# Fitting a minibinder to a helical face of a halobacterial polyketide cyclase

The site on this target, a polyketide cyclase from Halobacteria, posed a problem of mixed chemistry. A helix and its neighbouring strands and loops presented charged, small polar and hydrophobic side chains close together. A binder had to cover the nonpolar surface while compensating the polar groups for any water it displaced.

Target sequence: MVDERLTDGVRIGQLLASELSGNEGRLRSLTLADADPDVEPTPDGALAYRVVRGGENDGDLVAEAYVQPDRLRIEFVVAPDAAADAAGEADLRVRPKAVRPPRTLVFVEDGAQVKRALPAFEAVVDAIGEEQ

Starting minibinder, 93 residues: NEEEGKKEYKKFIKKMKLFFIKGNLKNGKKLTSEELYKKIVEEPKKFSPKLAKKFKKAYKKYKKEDKDESFGSFLFYFIMELEDKGYKEVVKQ

Co-folded model of the target and the binder:
């Protein structure tokens, strides 16, 4: 059940974590690292977990998930254009972060939006797989 | 007593959350939803035979319904409801 009433950033982050960690399909290669089950949200965002590809200990960083009081911010550190295109197509709020290397910020503002963020992860995994 | 029960309940909720926050691996591979269900199904039983029955019934309904809800989403919402109810409501018949 998708719940638009779910606007607690920590809980939104936990729902995304459950979708990623349980994914047996296109996101099978993604695992979570540095998960903080006791994370407290901050206005600027507190790191809740990292998303890695390969293995939990030796995986390559794909994204970081930050919790704010009323939303989740996902920072994609690889394939940022692919993430931006897919998240935008899913009608999520997307912003560039002009750092080196550049990042794409995707905001997840309620529980209903969590599944709509999965295409961004899928697009990134596809882009990484093409490069080897 | 009640204080010990509340403490054990908090540990139970945290342990259940870890199943979906960190994920679960066996020999470096993700567990399937069936494998994960089998791993966690005994945890509710420690607090209530009725909770275990409720969890099993909810899982059967989840598997029966023709929709794209993931096991992760199912588990998350089940645990969130337990967390919102609190210890006293959960142990009540």
């Amino acid at each position: 059940m998708v719940d638009e009433r779910l606007t607690d950033g920590v809980r939104i982050g936990q729902l995304l974590a459950s979708e990623l960690s349980g994914n047996e399909g296109r996101l099978r290669s993604l695992t979570l690292a540095d998960a903080d089950p006791d994370v407290e949200p901050t206005p600027d965002g507190a790191l809740a977990y990292r998303v890695v590809r390969g293995g939990e200990n030796d995986g390559d960083l794909v994204a970081e998930a930050y919790v704010q009081p009323d939303r989740l911010r996902i920072e994609f550190v690889v394939a940022p254009d692919a993430a931006a295109d897919a998240a935008g197509e899913a009608d999520l709020r997307v912003r560039p972060k002009a750092v080196r290397p550049p990042r794409t910020l995707v905001f997840v503002e309620d529980g209903a939006q969590v599944k709509r963020a999965l295409p961004a992860f899928e697009a990134v995994v596809d882009a990484i797989g093409e490069e080897q | 007593n009640e204080e010990e029960g509340k403490k054990e309940y908090k540990k139970f909720i945290k342990k259940m959350k870890l199943f979906f926050i960190k994920g679960n691996l066996k020999n470096g591979k993700k567990l399937t939803s069936e494998e994960l269900y089998k791993k966690i199904v005994e945890e509710p039983k420690k607090f209530s035979p009725k909770l275990a029955k409720k969890f099993k019934k909810a899982y059967k309904k989840y598997k029966k319904e023709d929709k794209d809800e993931s096991f992760g989403s199912f588990l998350f919402y089940f645990i969130m409801e337990l967390e919102d109810k609190g210890y006293k409501e959960v142990v009540k018949q």

All structures and binding effects described here were computed, and none was tested experimentally. Each step applied substitutions to the running best and was compared with it. Target residues are labelled as such, and all others belong to the binder.

## Helix 1 and the binder's loops

Step 1 made K14N in helix 1, where the lysine lay against target P37 and formed a salt bridge with target D38. Computed binding went down. The asparagine found no lasting partner, and F20 lost its backbone hydrogen bond to target S21. A shorter, neutral side chain probably could replace neither the reach nor the charge of lysine.

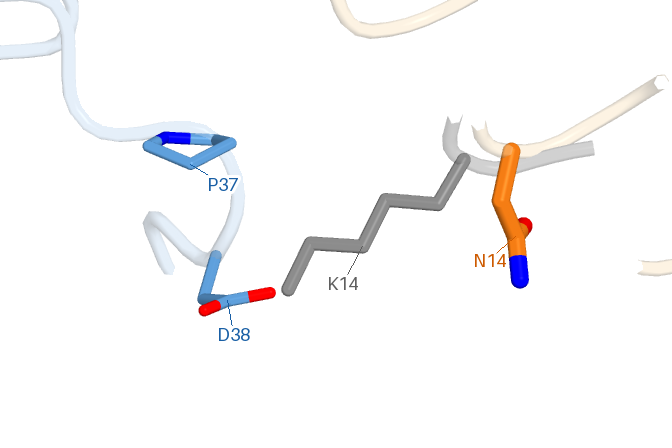
K14N is shown near target P37 and D38, with the old side chain gray, the new one orange and target residues blue. Each close-up shows one of several predicted models, with close polar atoms joined by dashes; the text goes by what most predictions agree on, which may be fewer bonds.

Step 2 combined K6E in helix 1, L25E in the following loop and P49G in helix 3. Only L25 had a steady contact, resting against target E56. The modelled interface deteriorated sharply, leaving no reliable placement for the binder. A carboxylate beside target E56 may have been repelled, although the glycine could also have loosened helix 3.

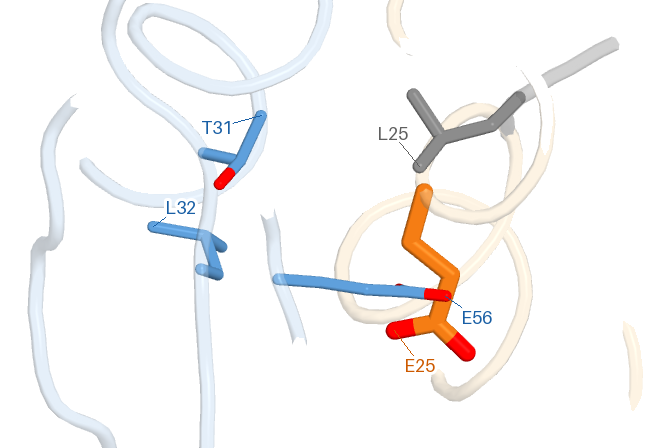
L25E is overlaid on the earlier design's pose, beside target T31, L32 and E56.

Step 3 introduced the loop substitutions K26I, T32S and E69M. K26 had no regular partner, T32 leaned on target E24, and E69 grazed target M1 and K115. Together they sent computed binding down. M69 settled against target M1, but S32 scarcely reached target E24, and both the K14 salt bridge and the K30 hydrogen bond to the backbone of target L27 disappeared. These losses may have outweighed the added nonpolar contact.

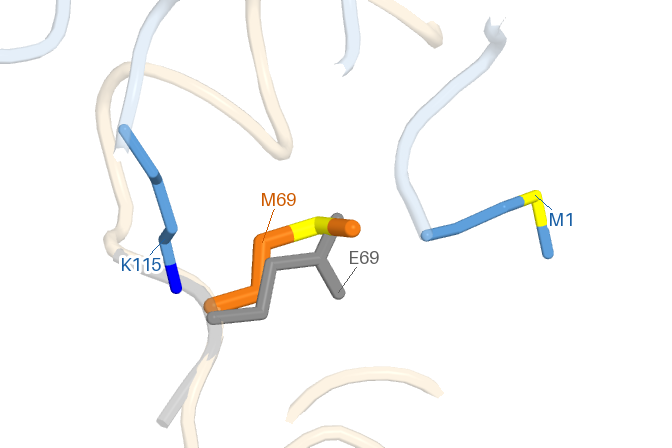
E69M is shown with target M1 and K115.

Step 4 tested F20D in helix 1. The phenylalanine covered target Q14 and S18, while its backbone hydrogen-bonded to target S18 and S21. The modelled interface deteriorated. D20 made only a hydrogen bond to target S18, and D68, G72 and Y77 lost contacts too. A small charged group was presumably a poor replacement for a ring lying across the target helix.

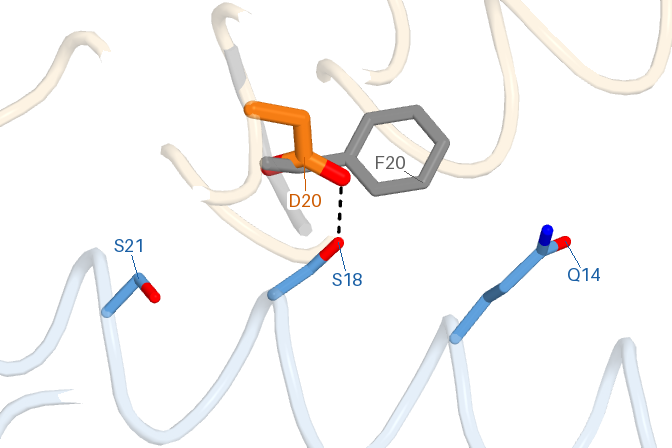
F20D is shown with target Q14, S18 and S21.

## Helix 4 and the loop leading into it

Step 5, still working from the starting design, placed G72N, F76M and Y77V in helix 4. The G72 backbone had hydrogen-bonded to target S18, and F76 had contacted target L6, R11, Q14 and L15. Y77 had lain against target M1 and L15 and hydrogen-bonded to the backbone of target D3. Computed binding went up, and this variant became the running best.

N72 now met target S18 and G22 and hydrogen-bonded to target S21. M76 lay along target Q14, L15 and S18, while V77 only brushed the surface. K17 gained a hydrogen bond to target Q14, though it also neared the like charge of target R11. F20 lost its packing, and S33 its bond to target E24. Flexible methionine and polar asparagine may have suited this partly polar helix, but their effects could not be separated from the valine's.

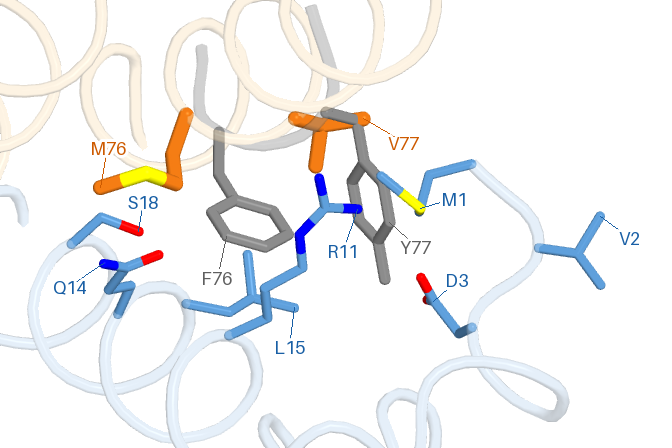
F76M and Y77V are shown with target M1, D3, R11, Q14, L15 and S18.

Step 6 joined L31A, in a loop, with E81Y and E83F in helix 4. L31 had skimmed target E24, E81 had no steady contact, and E83 formed a salt bridge with target R11. Computed binding went down steeply, and no dependable complex emerged. Removing an acidic partner of the arginine was a plausible cause, as was putting aromatic rings on a previously charged surface.

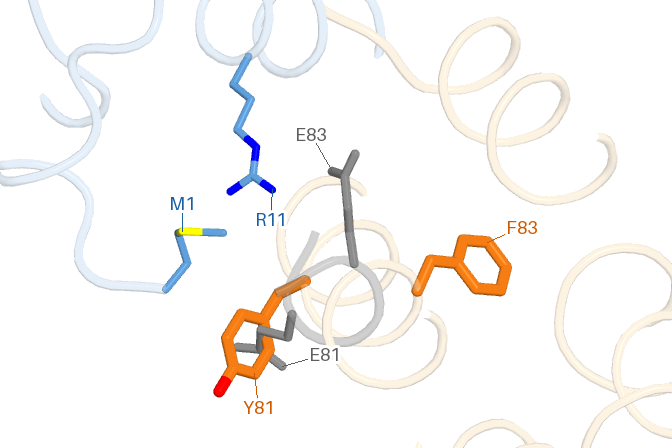
E81Y and E83F are overlaid on the earlier design's pose, near target M1 and R11.

Step 7 made D68F, E81M and D84L. D68 lightly touched target K115, E81 was unengaged, and D84 also formed a salt bridge with target R11. The modelled interface deteriorated severely, and the binder's position became uncertain. Leucine could not pair with the arginine's charge, which may have mattered, though the other lost acids could have contributed.

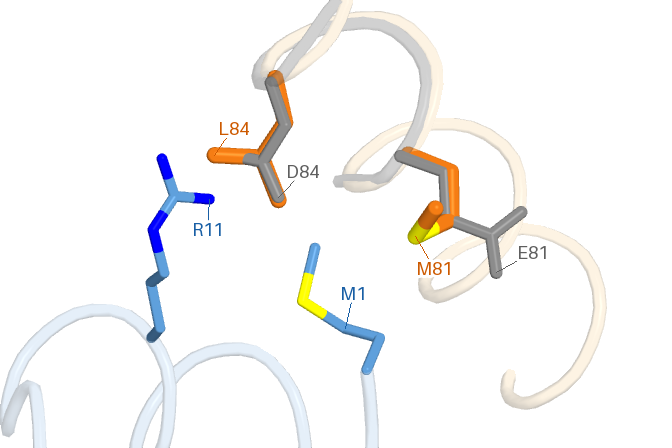
D84L and E81M are shown with target M1 and R11.

Step 8 tried S70D alone, at a loop serine nestled against target G22. Computed binding went far down, with no trustworthy pose to inspect. The position probably had little room for a larger side chain, particularly one carrying negative charge toward target E19.

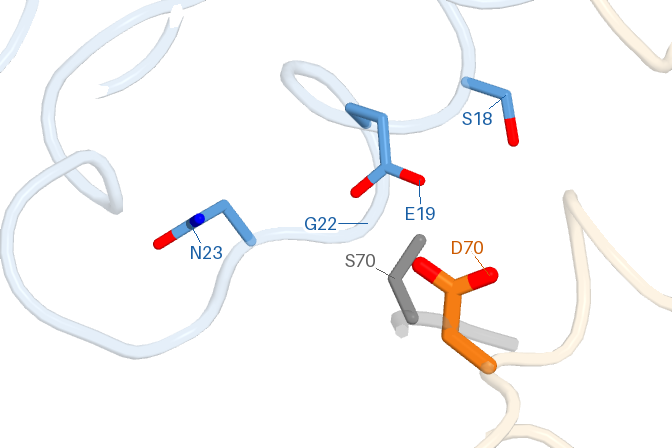
S70D is shown with target S18, E19, G22 and N23.

Step 9 combined K17E with D68E and E69D. K17 touched and hydrogen-bonded to target Q14 near target R11, D68 grazed target K115, and E69 sat near the like-charged target E19. A large deterioration of the modelled interface followed, and the binder could not be placed reliably. Although E17 might have attracted the arginine, losing the lysine's contact or shifting the loop carboxylates perhaps cost more.

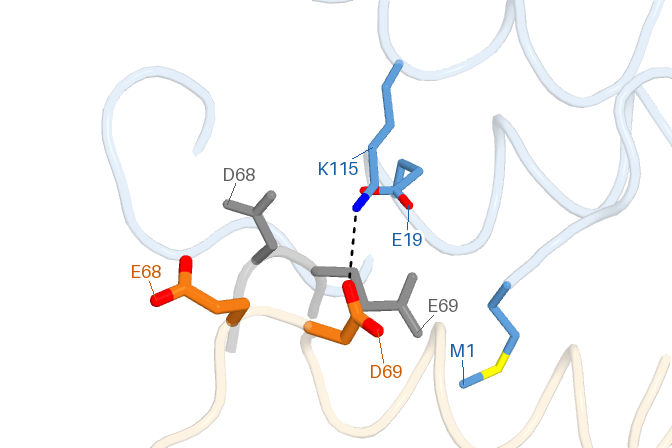
E69D and D68E are shown with target M1, E19 and K115.

## The end of helix 1 and the face of helix 4

Step 10 brought Y9F, I21Q and K22F into helix 1. Y9 had no steady contact. I21 rested on target Q14 and A17, with a backbone hydrogen bond to target S21, while K22 touched target A35 and formed a salt bridge with target E56. The modelled interface improved, and all three substitutions were carried forward.

F22 lay against target L32, A35 and Y49, Q21 kept the isoleucine's contacts, and F9 remained unengaged. E69, S70 and V77 gained contacts with target K115, E19 and V2, respectively. Meanwhile K14 left target P37, and F20 and N72 lost their bonds to target S21. Covering a hydrophobic patch with a ring may have been worth more than the salt bridge, although K22F was never tested alone.

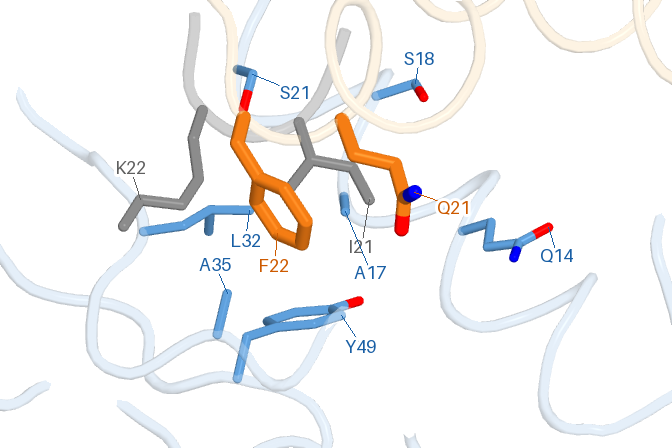
I21Q and K22F are shown with target Q14, A17, S21, L32, A35 and Y49.

Step 11 applied K6E, Q21I and, in helix 2, L36K. Of the old residues, only Q21 steadily engaged the target, at its Q14, A17 and S21. Computed binding went down. I21 merely brushed target A35, K36 grazed target G22, and E6 found no partner. N72 regained its bond to target S21, but F22 slipped off target L32 and E69 off target K115. Glutamine perhaps accommodated the neighbouring F22 better than branched isoleucine, or L36K disturbed the binder's own packing.

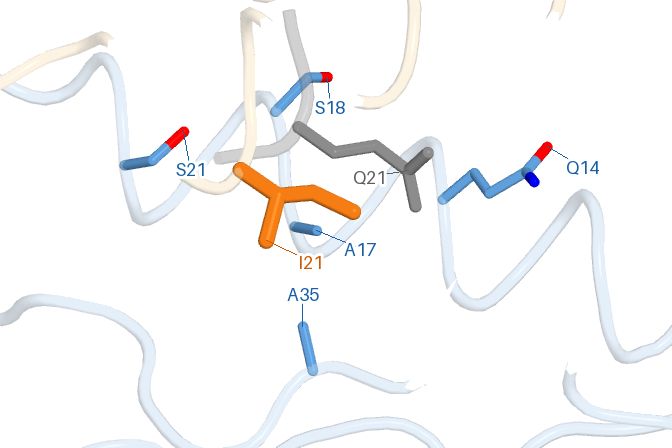
Q21I is shown with target Q14, A17, S18, S21 and A35.

Step 12 made I79V at a helix 4 position with no lasting target contact. Computed binding was essentially unchanged, so the running best kept I79. Valine likewise stayed clear of the target, suggesting that the small loss of bulk mattered little.

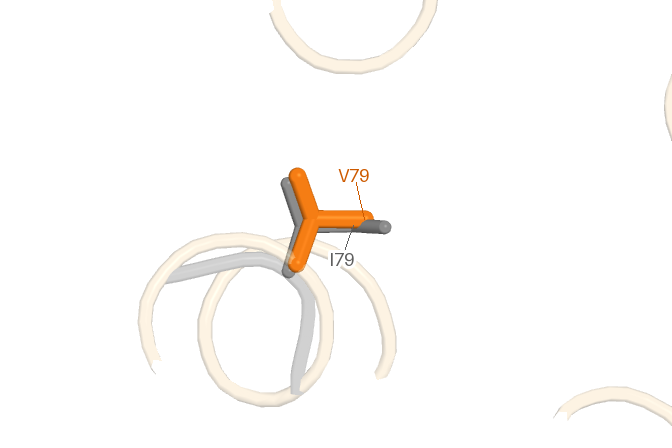
I79V is shown with no target residue near enough to draw.

Step 13 combined Q21S, M76G and D84Q. Q21 had contacted target Q14, A17 and S21, M76 had covered target Q14 and L15, and D84 had paired with target R11. The modelled interface deteriorated greatly, yielding no credible arrangement. Lost packing, lost charge and a glycine within helix 4 could each have contributed.

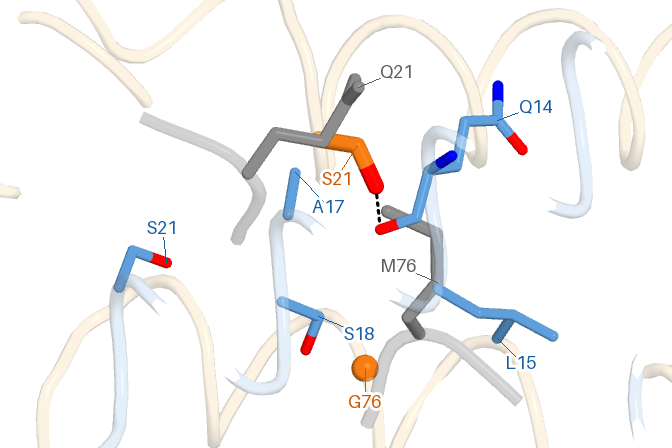
Q21S and M76G are shown with target Q14, L15, A17, S18 and S21.

## Along the target helix and its flanks

Step 14 tested S70Y. By then the serine fitted against target E19 and G22 and hydrogen-bonded to target E19 and the backbone of target S18. Computed binding went down heavily, and the pose was no longer well defined. Tyrosine retained a hydroxyl but held it much farther out, so, as with aspartate, a poor fit in a confined polar spot seemed likely.

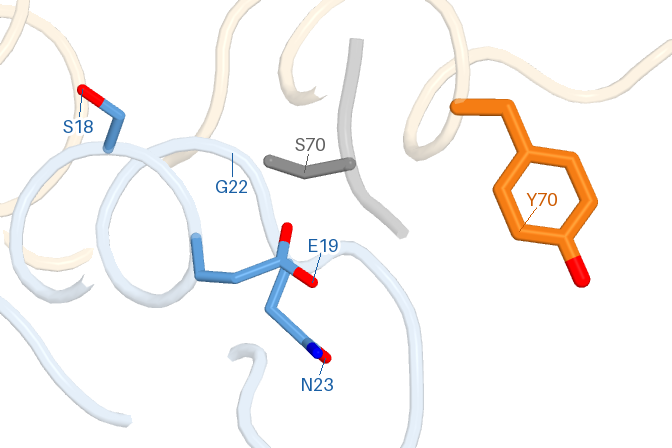
S70Y is overlaid on the earlier design's pose, beside target S18, E19, G22 and N23.

Step 15 introduced F22I, M76R and E83P. F22 had covered target L32, A35 and Y49, M76 had met target Q14 and L15, and E83 had paired with target R11. The result was a drastic deterioration of the modelled interface, without a convincing pose. Proline may have distorted helix 4, arginine may have been repelled by target R11, and isoleucine offered less surface than the ring.

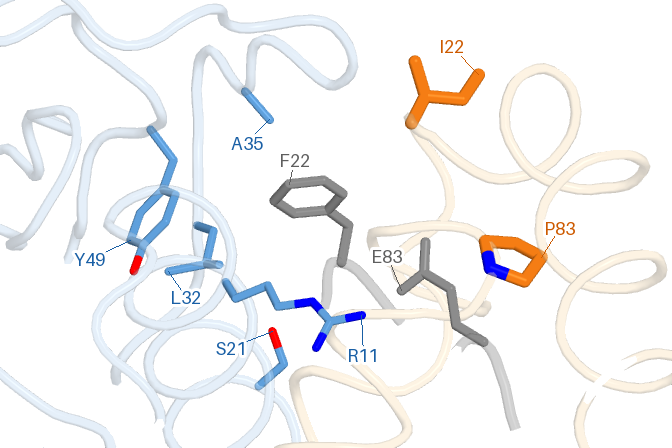
F22I and E83P are overlaid on the earlier design's pose, with target R11, S21, L32, A35 and Y49.

Step 16 restored starting residues through F9Y, Q21I and V77Y. F9 had no partner, Q21 contacted target Q14, A17 and S21, and V77 sat against target M1 and V2. Computed binding went down. Y9 stayed unengaged, I21 lacked the contact with target Q14, and Y77 lay on target L15 instead. F22 came off target L32, E69 lost its packing on target K115, and S70 lost its backbone bond to target E19. The resemblance to step 11 implicated Q21I without isolating it.

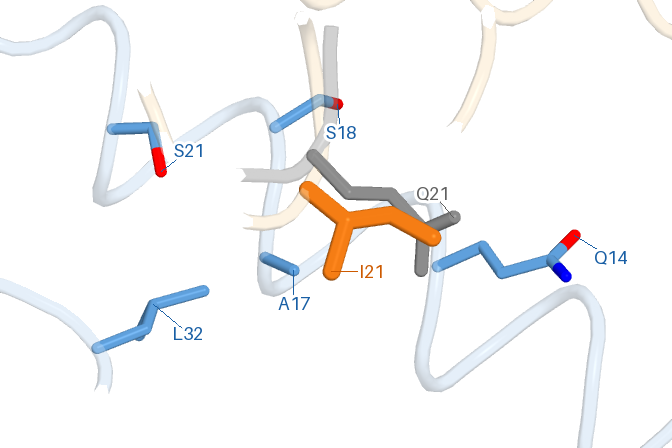
Q21I is shown with target Q14, A17, S18, S21 and L32.

Step 17 made E69I. The glutamate had lain against target K115 and formed a salt bridge with it, but was also close to the negative charge of target E19. Computed binding went up, and the substitution was kept. I69 only grazed target E19, while T32 gained a backbone hydrogen bond to target E24. Relief of repulsion probably outweighed the lost salt bridge. E69M had also removed this charge in step 3, but in a different background and with other substitutions that could have masked a benefit.

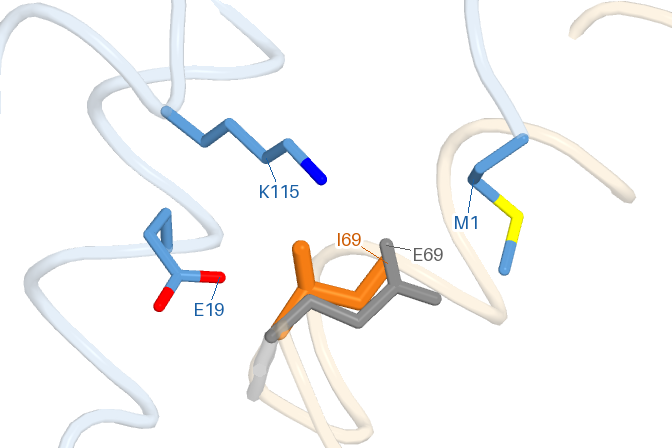
E69I is shown with target M1, E19 and K115.

## The whole interface

The design from step 17 was the overall best, with a confidently modelled interface and computed binding far above that of the start. It carried Y9F, I21Q, K22F, E69I, G72N, F76M and Y77V.

Final sequence: NEEEGKKEFKKFIKKMKLFFQFGNLKNGKKLTSEELYKKIVEEPKKFSPKLAKKFKKAYKKYKKEDKDISFNSFLMVFIMELEDKGYKEVVKQ

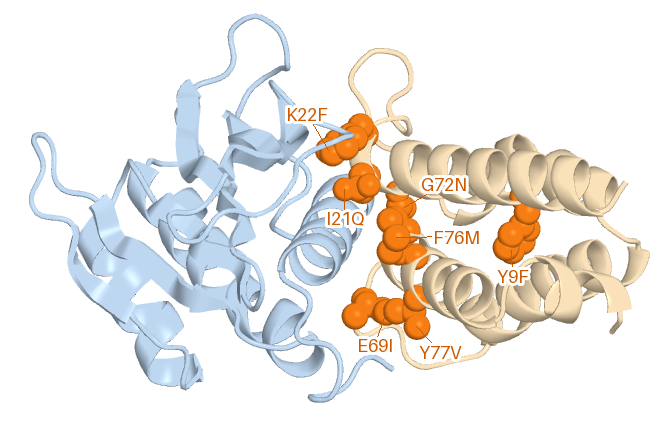
The whole final complex is shown with the target pale blue, the binder pale orange and side chains that differ from the start as orange spheres.

The predictions favored a binder that matched the site patch by patch. Aromatic F22 covered target L32, A35 and Y49, flexible M76 and M80 lay over target Q14 and L15, and compact V77 met the target's N-terminus. The amides Q21 and N72 lined the target helix. The substitutions among these arrived in groups, so they were supported as combinations. K30, which hydrogen-bonded to the backbone of target L20, N23, L27 and L30, was never varied.

Single substitutions gave the clearest predicted preferences: lysine at 14 facing target D38, phenylalanine over aspartate at 20, a small serine at 70, and uncharged isoleucine over glutamate at 69 near target E19. Grouped changes also suggested keeping the acids E83 and D84 opposite target R11. The predictions thus argued against bulk at 70, negative charge close to target E19 and, more tentatively, an acid beside target E56, glycine at 76 or proline at 83.